Student: The target is a JmjC domain-containing protein: MTTGLFKHHIEEIRAKKHWWGRIEDIVGYDWNTMMYMIDTHPSKLYDWNREKNRLGCNEFHRRPSAPQIAKEIHQEMTEFFVDPAPKKFKYTKGAPQITNIAFVGFGQDSGSYPRHKDSMDVFLLQAIGDCKITVGYTEEPSNADETRILKVGDCVYLPRGTYHQLKPSVSRVTFSFGFESDPDTDPKNFI

The starting design is a 64-residue minibinder: FFIFISFEGFSLFGFLNLRSVSRSGNDYRLDFHYRDDDTDYVVRLHLRQTDDGLQLERVEVIRE

Predicted structure:
């Protein structure tokens, strides 16, 4: 277990409470490295076929171009949250139980996604640049919302059903790791 | 990893249509294929690495 974050925060995860964390020793991840990851991404190299492309993306974490910290987080999540013998197939054939997404924004107004909630648990890690995030527990914004600027190395756990919005104002990369903290969740609610 | 790229009101789902990445000094150029209805486009990003971060200098939309 390379980070220990999920072990340290397991009680908050079980209680469906968000938490803020930090990884101090992120190896310098820069735009050259991110551009290499974009250029070598399997979706670029395949004919578009939803199933084939999805399978290639699901295995990308094994490639040398994948960020080492993302591999370590994926490994730790696998120890706590992956069911080796699920009773129900949660994804289409070959889909992972942990979904890895790199959100890449170019420029000042890099496409703020509206306030929303997800049907799965999410762990966010800021990799390049800053990104403002608001977290809350009601559909409409309220004075109980928490707002922070994620700087490189900052992270947050968002329980499923937690309202949030990312509002980057600079070019940035945020890594997102989707998982299920409760294996009884109906897979039809997973996108 | 899925990669989700956004810039200036565009959201390119999955970035599954990336055609090329090129670099010259502090400049990057990314070309994406984009199909809207029956029309094919190249969406070209001109990016510059500066001391203040990676700046989006220009977006071209080229009909093929």
């Amino acid at each position: 277990m390379t980070t220990g974050l999920f072990k340290h925060h397991i009680e908050e995860i079980r209680a469906k409470k968000h938490w803020w964390g930090r990884i101090e020793d992120i190896v310098g991840y820069d735009w050259n490295t991110m551009m290499y990851m974009i250029d070598t991404h399997p979706s670029k190299l395949y004919d578009w076929n939803r199933e084939k492309n999805r399978l290639g993306c699901n295995e990308f974490h094994r490639r040398p171009s994948a960020p080492q910290i993302a591999k370590e987080i994926h490994q730790e999540m696998t120890e706590f949250f992956v069911d080796p013998a699920p009773k129900k197939f949660k994804y289409t054939k070959g889909a992972p139980q942990i979904t890895n997404i790199a959100f890449v924004g170019f420029g000042q107004d890099s496409g703020s996604y509206p306030r929303h909630k997800d049907s799965m648990d999410v762990f966010l890690l800021q990799a390049i640049g800053d990104c403002k995030i608001t977290v809350g527990y009601t559909e409409e914004p309220s004075n109980a919302d928490e707002t922070r600027i994620l700087k490189v190395g900052d992270c947050v756990y968002l329980p499923r059903g937690t309202y949030h919005q990312l509002k980057p104002s600079v070019s940035r990369v945020t890594f997102s790791f989707g998982f299920e903290s409760d294996p009884d969740t109906d897979p039809k609610n997973f996108i | 990893f899925f990669i989700f790229i956004s810039f200036e009101g565009f959201s390119l789902f999955g970035f599954l249509n990336l055609r090329s990445v090129s670099r010259s000094g502090n400049d990057y150029r990314l070309d994406f294929h984009y199909r809207d209805d029956d029309t094919d486009y190249v969406v070209r990003l001109h990016l510059r690495q500066t001391d203040d971060g990676l700046q989006l200098e220009r977006v071209e939309v080229i009909r093929e």

Where do they meet?

Tutor: The binder's first strand pairs with the target's strand around Ala102 to Phe106. Other binder side chains cover the target's Phe106 and a helical face bearing Trp31, Asn32, Met35 and Ile38. All structures and outcomes here come from computer prediction, not experiment. Each step mutates the reference, the best binder so far.

Student: First is Tyr28Leu/Leu47Tyr. Tyr28 hydrogen-bonds to target Asn32 and rests on Met35; Leu47 touches target Phe106.

Tutor: The pair scores far below the start, with no reliable placement of the binder. Either mutation could be responsible.

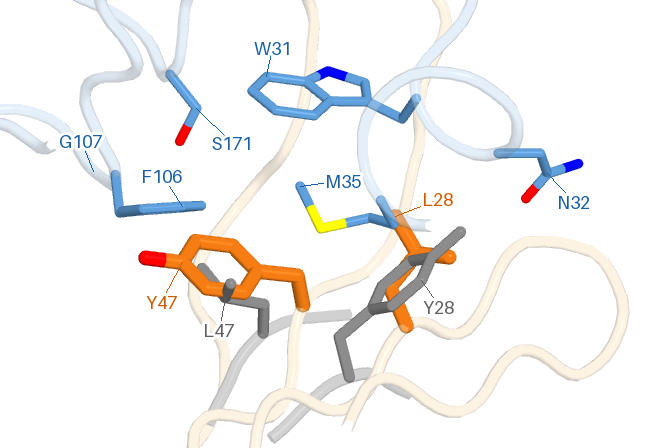
Tyr28Leu/Leu47Tyr near target Asn32, Met35 and Phe106, with old side chains gray, new ones orange and target residues blue. Here and below, any dashes link polar atoms that lie close in one sampled model; only those that persist from model to model count as bonds in the text.

Student: Phe2Val/Phe15Met? Phe2 lies against target Arg54, Cys57, Thr99 and Ile101; Phe15 has no steady partner.

Tutor: The score is about level. Val2 loses that packing but keeps the backbone hydrogen bonds to target Asn100 and Ala102, while Met15 grazes target Trp48. Strand pairing may matter more here than the ring.

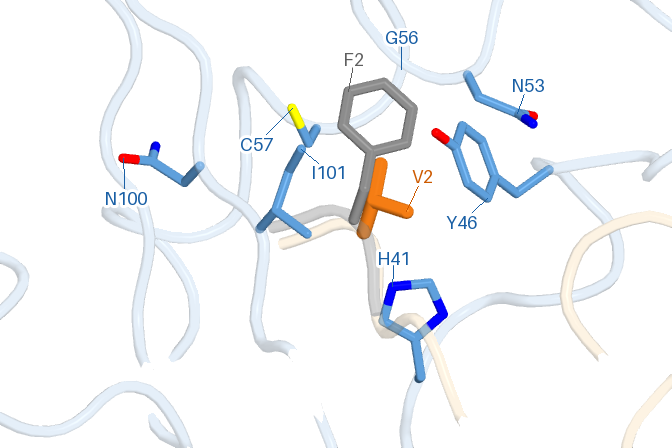
Phe2Val near target Cys57, Asn100 and Ile101.

Student: What about Phe2Gln/Ile3Trp? Ile3 sits against target Met37, Ile38 and His41.

Tutor: That is expected to hurt. Trp3 reaches further across the target, to Met34, Ala102 and Val104, and hydrogen-bonds to His41, but Gln2 packs less and binder Phe1 loses contacts. The bulky ring may disturb its neighbors.

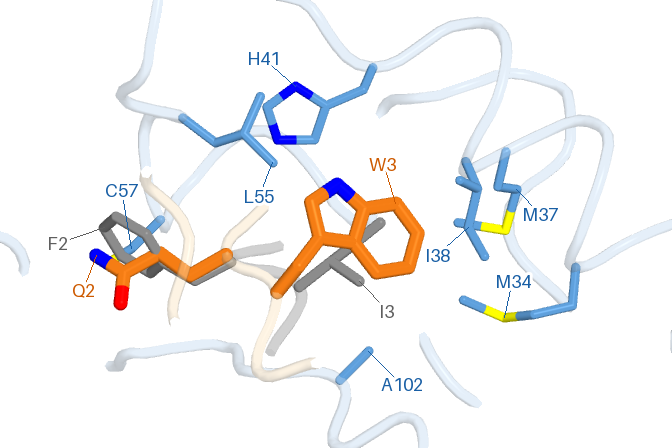
Phe2Gln/Ile3Trp near target Met34, Ile38, His41 and Cys57.

Student: Phe2Leu/Tyr28Leu alters the ring by target Ile101 and the one by Asn32.

Tutor: It is far inferior by the score. Leu2 still pairs with the target strand; Leu28 keeps target Met35 but loses Asn32. Both steps containing Tyr28Leu fall steeply, making it a suspect, though it never appears alone.

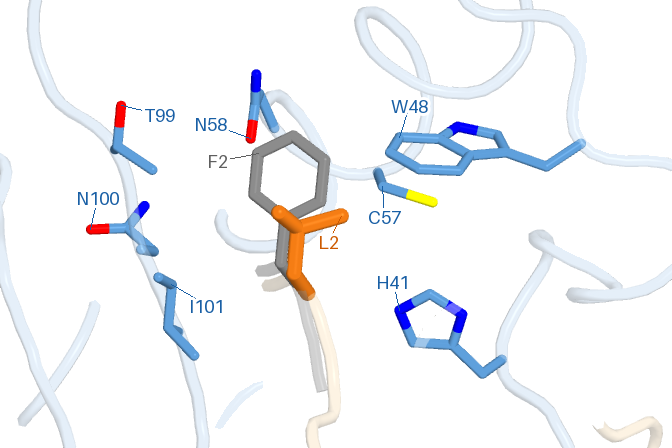
Phe2Leu near target Cys57, Asn100 and Ile101.

Student: Ile3Ala/Leu16Ile? Ile3 meets the target helix, and Leu16 has no lasting contact.

Tutor: This design is less likely to bind, by the model. Neither new residue holds a contact, and binder Phe1 loses target Met37 and Ile101. Alanine is probably too short to reach the helix.

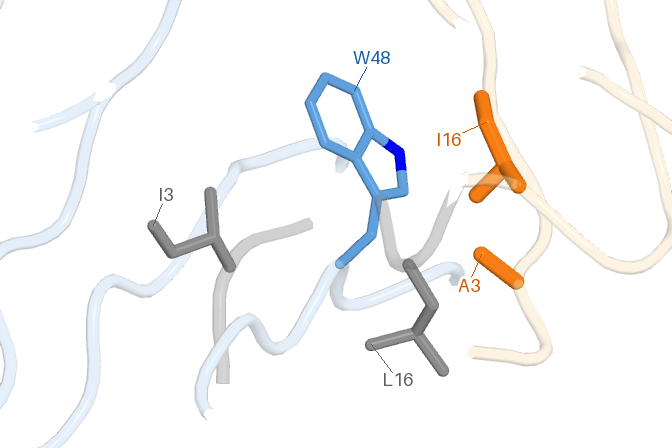
Ile3Ala/Leu16Ile near target Trp48, with the old binder laid onto the new pose.

Student: Next is Ile3Phe/Phe7Leu/Leu16Met. Besides Ile3's helix contacts, this involves Phe7, which rests on target Phe106.

Tutor: The calculation disfavors it. The binder shifts, Phe3 and Leu7 find no steady partners, and Met16 only brushes target Tyr46. The lost hydrophobic packing may explain it.

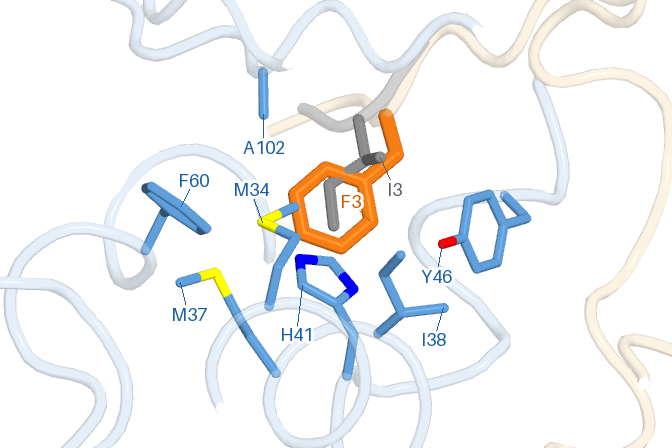
Ile3Phe near target Met37, Ile38 and His41.

Student: Ile5Leu/Leu47Phe? Both original residues touch target Phe106.

Tutor: It scores far below the reference and yields no trustworthy complex. Both steps placing a ring at binder position 47 end this way, so space there may be tight, although each includes another mutation.

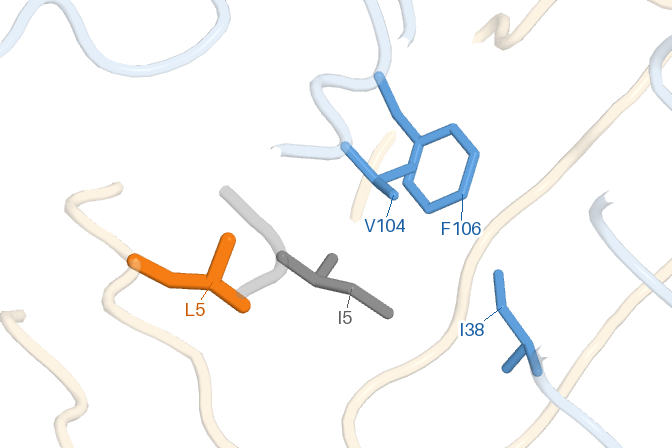
Ile5Leu near target Val104 and Phe106, with the variant laid onto the earlier pose.

Student: Ser6Ile/Leu16Met? Ser6's backbone bonds to target Val104 and Phe106, while Leu16 has no partner.

Tutor: This is expected to hurt greatly. The binder moves, Met16 meets target Trp48, and Ile6 has no stable contact. Losing that stretch of strand pairing is a plausible cause.

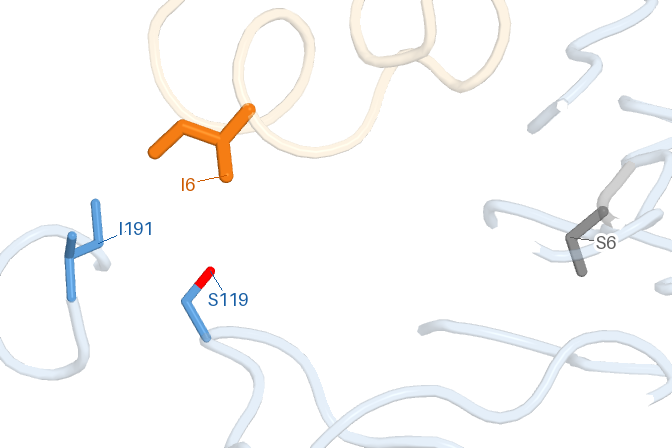
Ser6Ile near target Ser119 and Ile191, with the old binder laid onto the new pose.

Student: Glu8Ala/Leu16Arg/Gln49Tyr? Glu8's backbone bonds to target Asp109, Leu16 is free, and Gln49 grazes target Trp31.

Tutor: The model makes it far less likely to bind. Its placement is too uncertain for contacts to explain why.

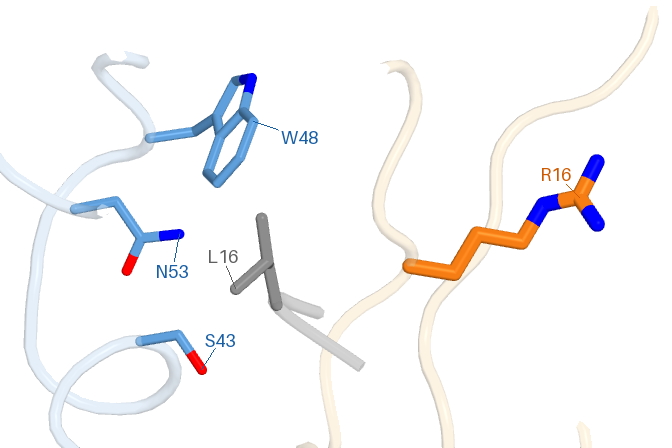
Leu16Arg near target Ser43, Trp48 and Asn53, with the variant laid onto the earlier pose.

Student: Phe1Leu/Leu18Trp? Phe1 nestles among target residues including Met37, Phe60, Ile101, Phe175 and Phe177. Leu18 touches target Ile38 and Lys44.

Tutor: The calculation has no real preference. Leu1 keeps part of the pocket and Trp18 loses contact, but binder Arg19 and Val21 gain hydrogen bonds to the target, perhaps compensating.

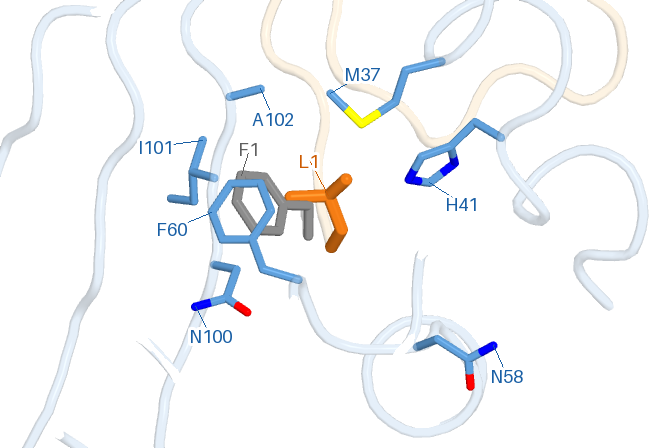
Phe1Leu near target Met37, Phe60 and Ile101.

Student: Phe1Met/Gln49Leu changes that pocket residue and the one grazing target Trp31.

Tutor: The pair scores above the start and becomes the reference. Met1 keeps target Phe60, Ile101 and the backbone bonds to His41 and Cys57. Leu49 packs against target Trp31, whose ring plausibly suits a nonpolar neighbor, though the credit cannot be divided.

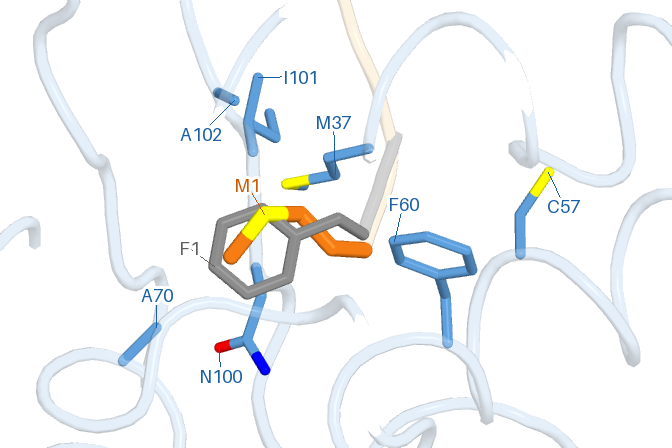
Phe1Met near target Cys57, Phe60 and Ile101.

Student: On that background, Ile3Phe/Asn17Glu? Ile3 still touches target Met37, Ile38 and His41; Asn17 has no steady partner.

Tutor: It is inferior by the score. Phe3 adds target Met34 and Ala102, Glu17 skims target Tyr46, and binder Phe2 loses Cys57. These contacts do not clearly explain the decline.

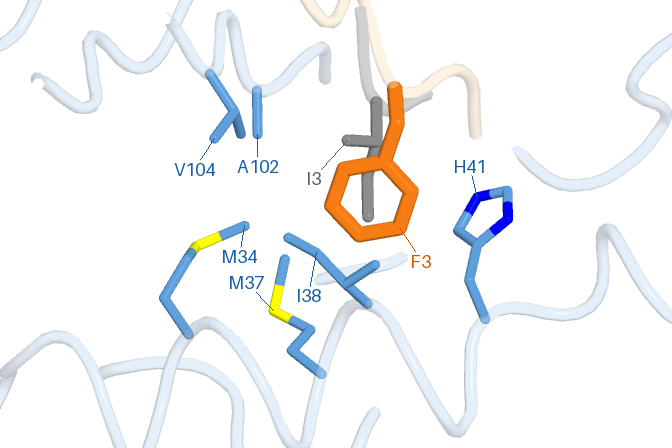
Ile3Phe near target Met34, Met37, Ile38 and His41.

Student: Ile3Phe/Ile5Val/Ser6Lys? Ile3 meets the helix, Ile5 touches target Phe106, and Ser6 bonds to the target backbone at Val104, Phe106 and Ser110.

Tutor: The calculation favors it, and all three mutations carry forward. The binder shifts: Phe3 now lies on target Ile38, Val104 and Phe106, while Met1 moves onto the helix around Met34 and Ile38. Val5 only grazes target Phe106, and Lys6 keeps the backbone bond to it. Since Ile3Phe scored lower in other combinations, the ring may need this altered alignment.

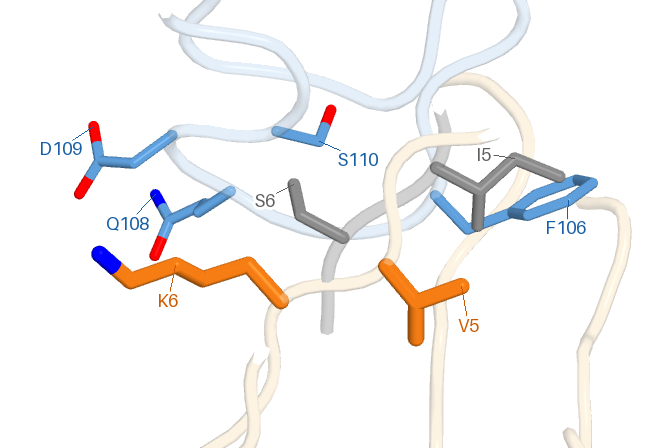
Ser6Lys/Ile5Val near target Phe106, Asp109 and Ser110, with the old binder laid onto the new pose.

Student: Leu18Val/Arg58Lys? Leu18 touches target Ile38; Arg58 makes no steady contact.

Tutor: This is superior by the score and becomes the reference. Val18 retains target Ile38, and Lys58 stays free. Binder Val21 gains a backbone bond to target Asp39, and binder Leu30 trades Met35 for Ile38. Perhaps the smaller valine lets this region settle against the helix.

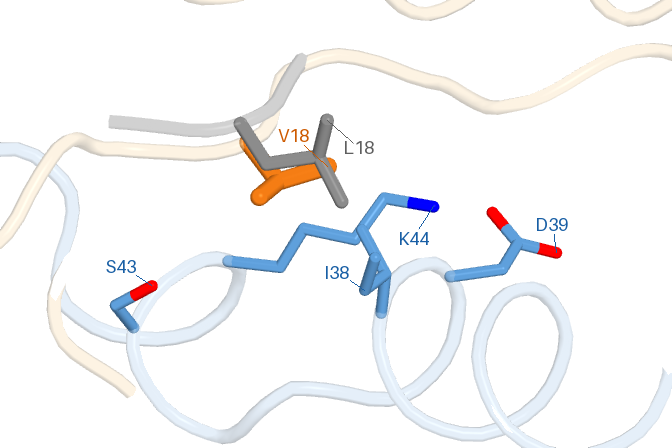
Leu18Val near target Ile38 and Asp39.

Student: Arg19Lys/Tyr28Phe? Arg19 has no partner here, while Tyr28 bonds to target Asn32 and touches Met35.

Tutor: It scores about the same, so the reference stands. Lys19 remains free, and Phe28 keeps target Met35 without the hydrogen bond. Compared with the leucine variants, this suggests the ring matters more than the hydroxyl.

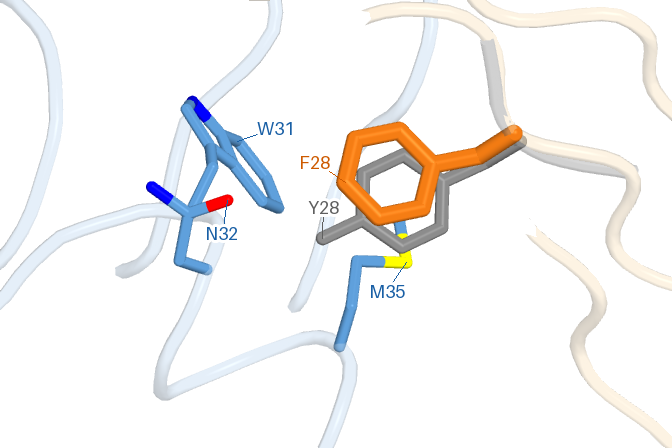
Tyr28Phe near target Asn32 and Met35.

Student: Phe4Met/Tyr28Arg/Leu45Tyr? Phe4 lies on target Phe103, Gly111 and Ser112, Tyr28 meets Asn32 and Met35, and Leu45 touches Phe106.

Tutor: It is less likely to bind, by the model. The new residues keep most of those contacts, but binder Lys6 loses its bond to target Phe106, Arg23 its bond to Asn32, and Phe2 its packing on Tyr113. Those indirect losses may be the cost.

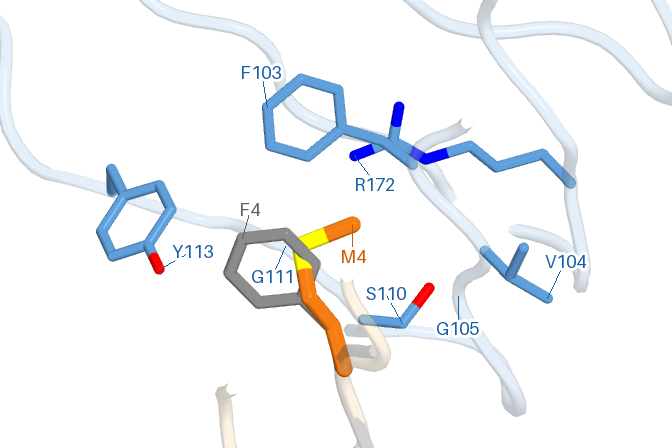
Phe4Met near target Phe103, Gly105 and Gly111.

Student: Which design comes out best?

Tutor: The one combining Phe1Met, Ile3Phe, Ile5Val, Ser6Lys, Leu18Val, Gln49Leu and Arg58Lys. It scores far above the start, with a confidently predicted interface: MFFFVKFEGFSLFGFLNVRSVSRSGNDYRLDFHYRDDDTDYVVRLHLRLTDDGLQLEKVEVIRE

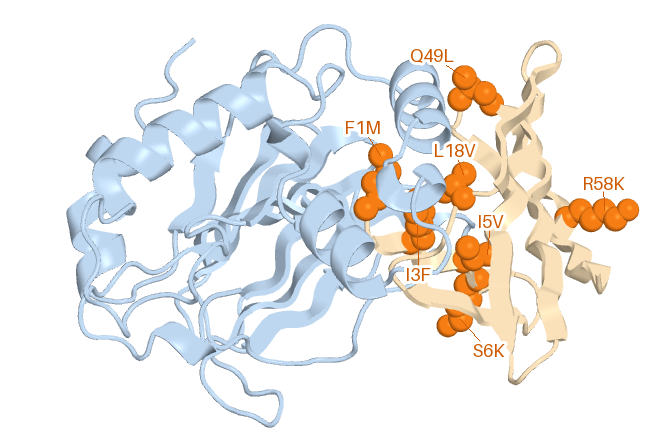
The final complex, with the target pale blue, the binder pale orange and side chains that differ from the start as orange spheres.

Student: What does this target want from a binder?

Tutor: The predictions favor a strand whose backbone, at binder positions 2, 4 and 6, pairs with target Ala102, Val104 and Phe106. In the best design, binder Phe2 and Phe4 cover target Phe103, Met1 and Phe3 lie against the helix at Ile38, and Lys6 forms a salt bridge with target Asp109.

They also favor aliphatic side chains around the target's exposed hydrophobic residues: binder leucines 30, 45, 47, 54 and 56 on Phe106, Leu49 on Trp31, and Val18 and Val21 on Ile38. Binder position 28 appears to prefer an aromatic ring over target Met35, with Arg23 bonding to target Asn32.

Combinations with leucine or arginine at binder position 28, a ring at 47, alanine at 3 or isoleucine at 6 are disfavored, as are changes that loosen the strand pairing. Because mutations always come in groups, each preference remains an inference.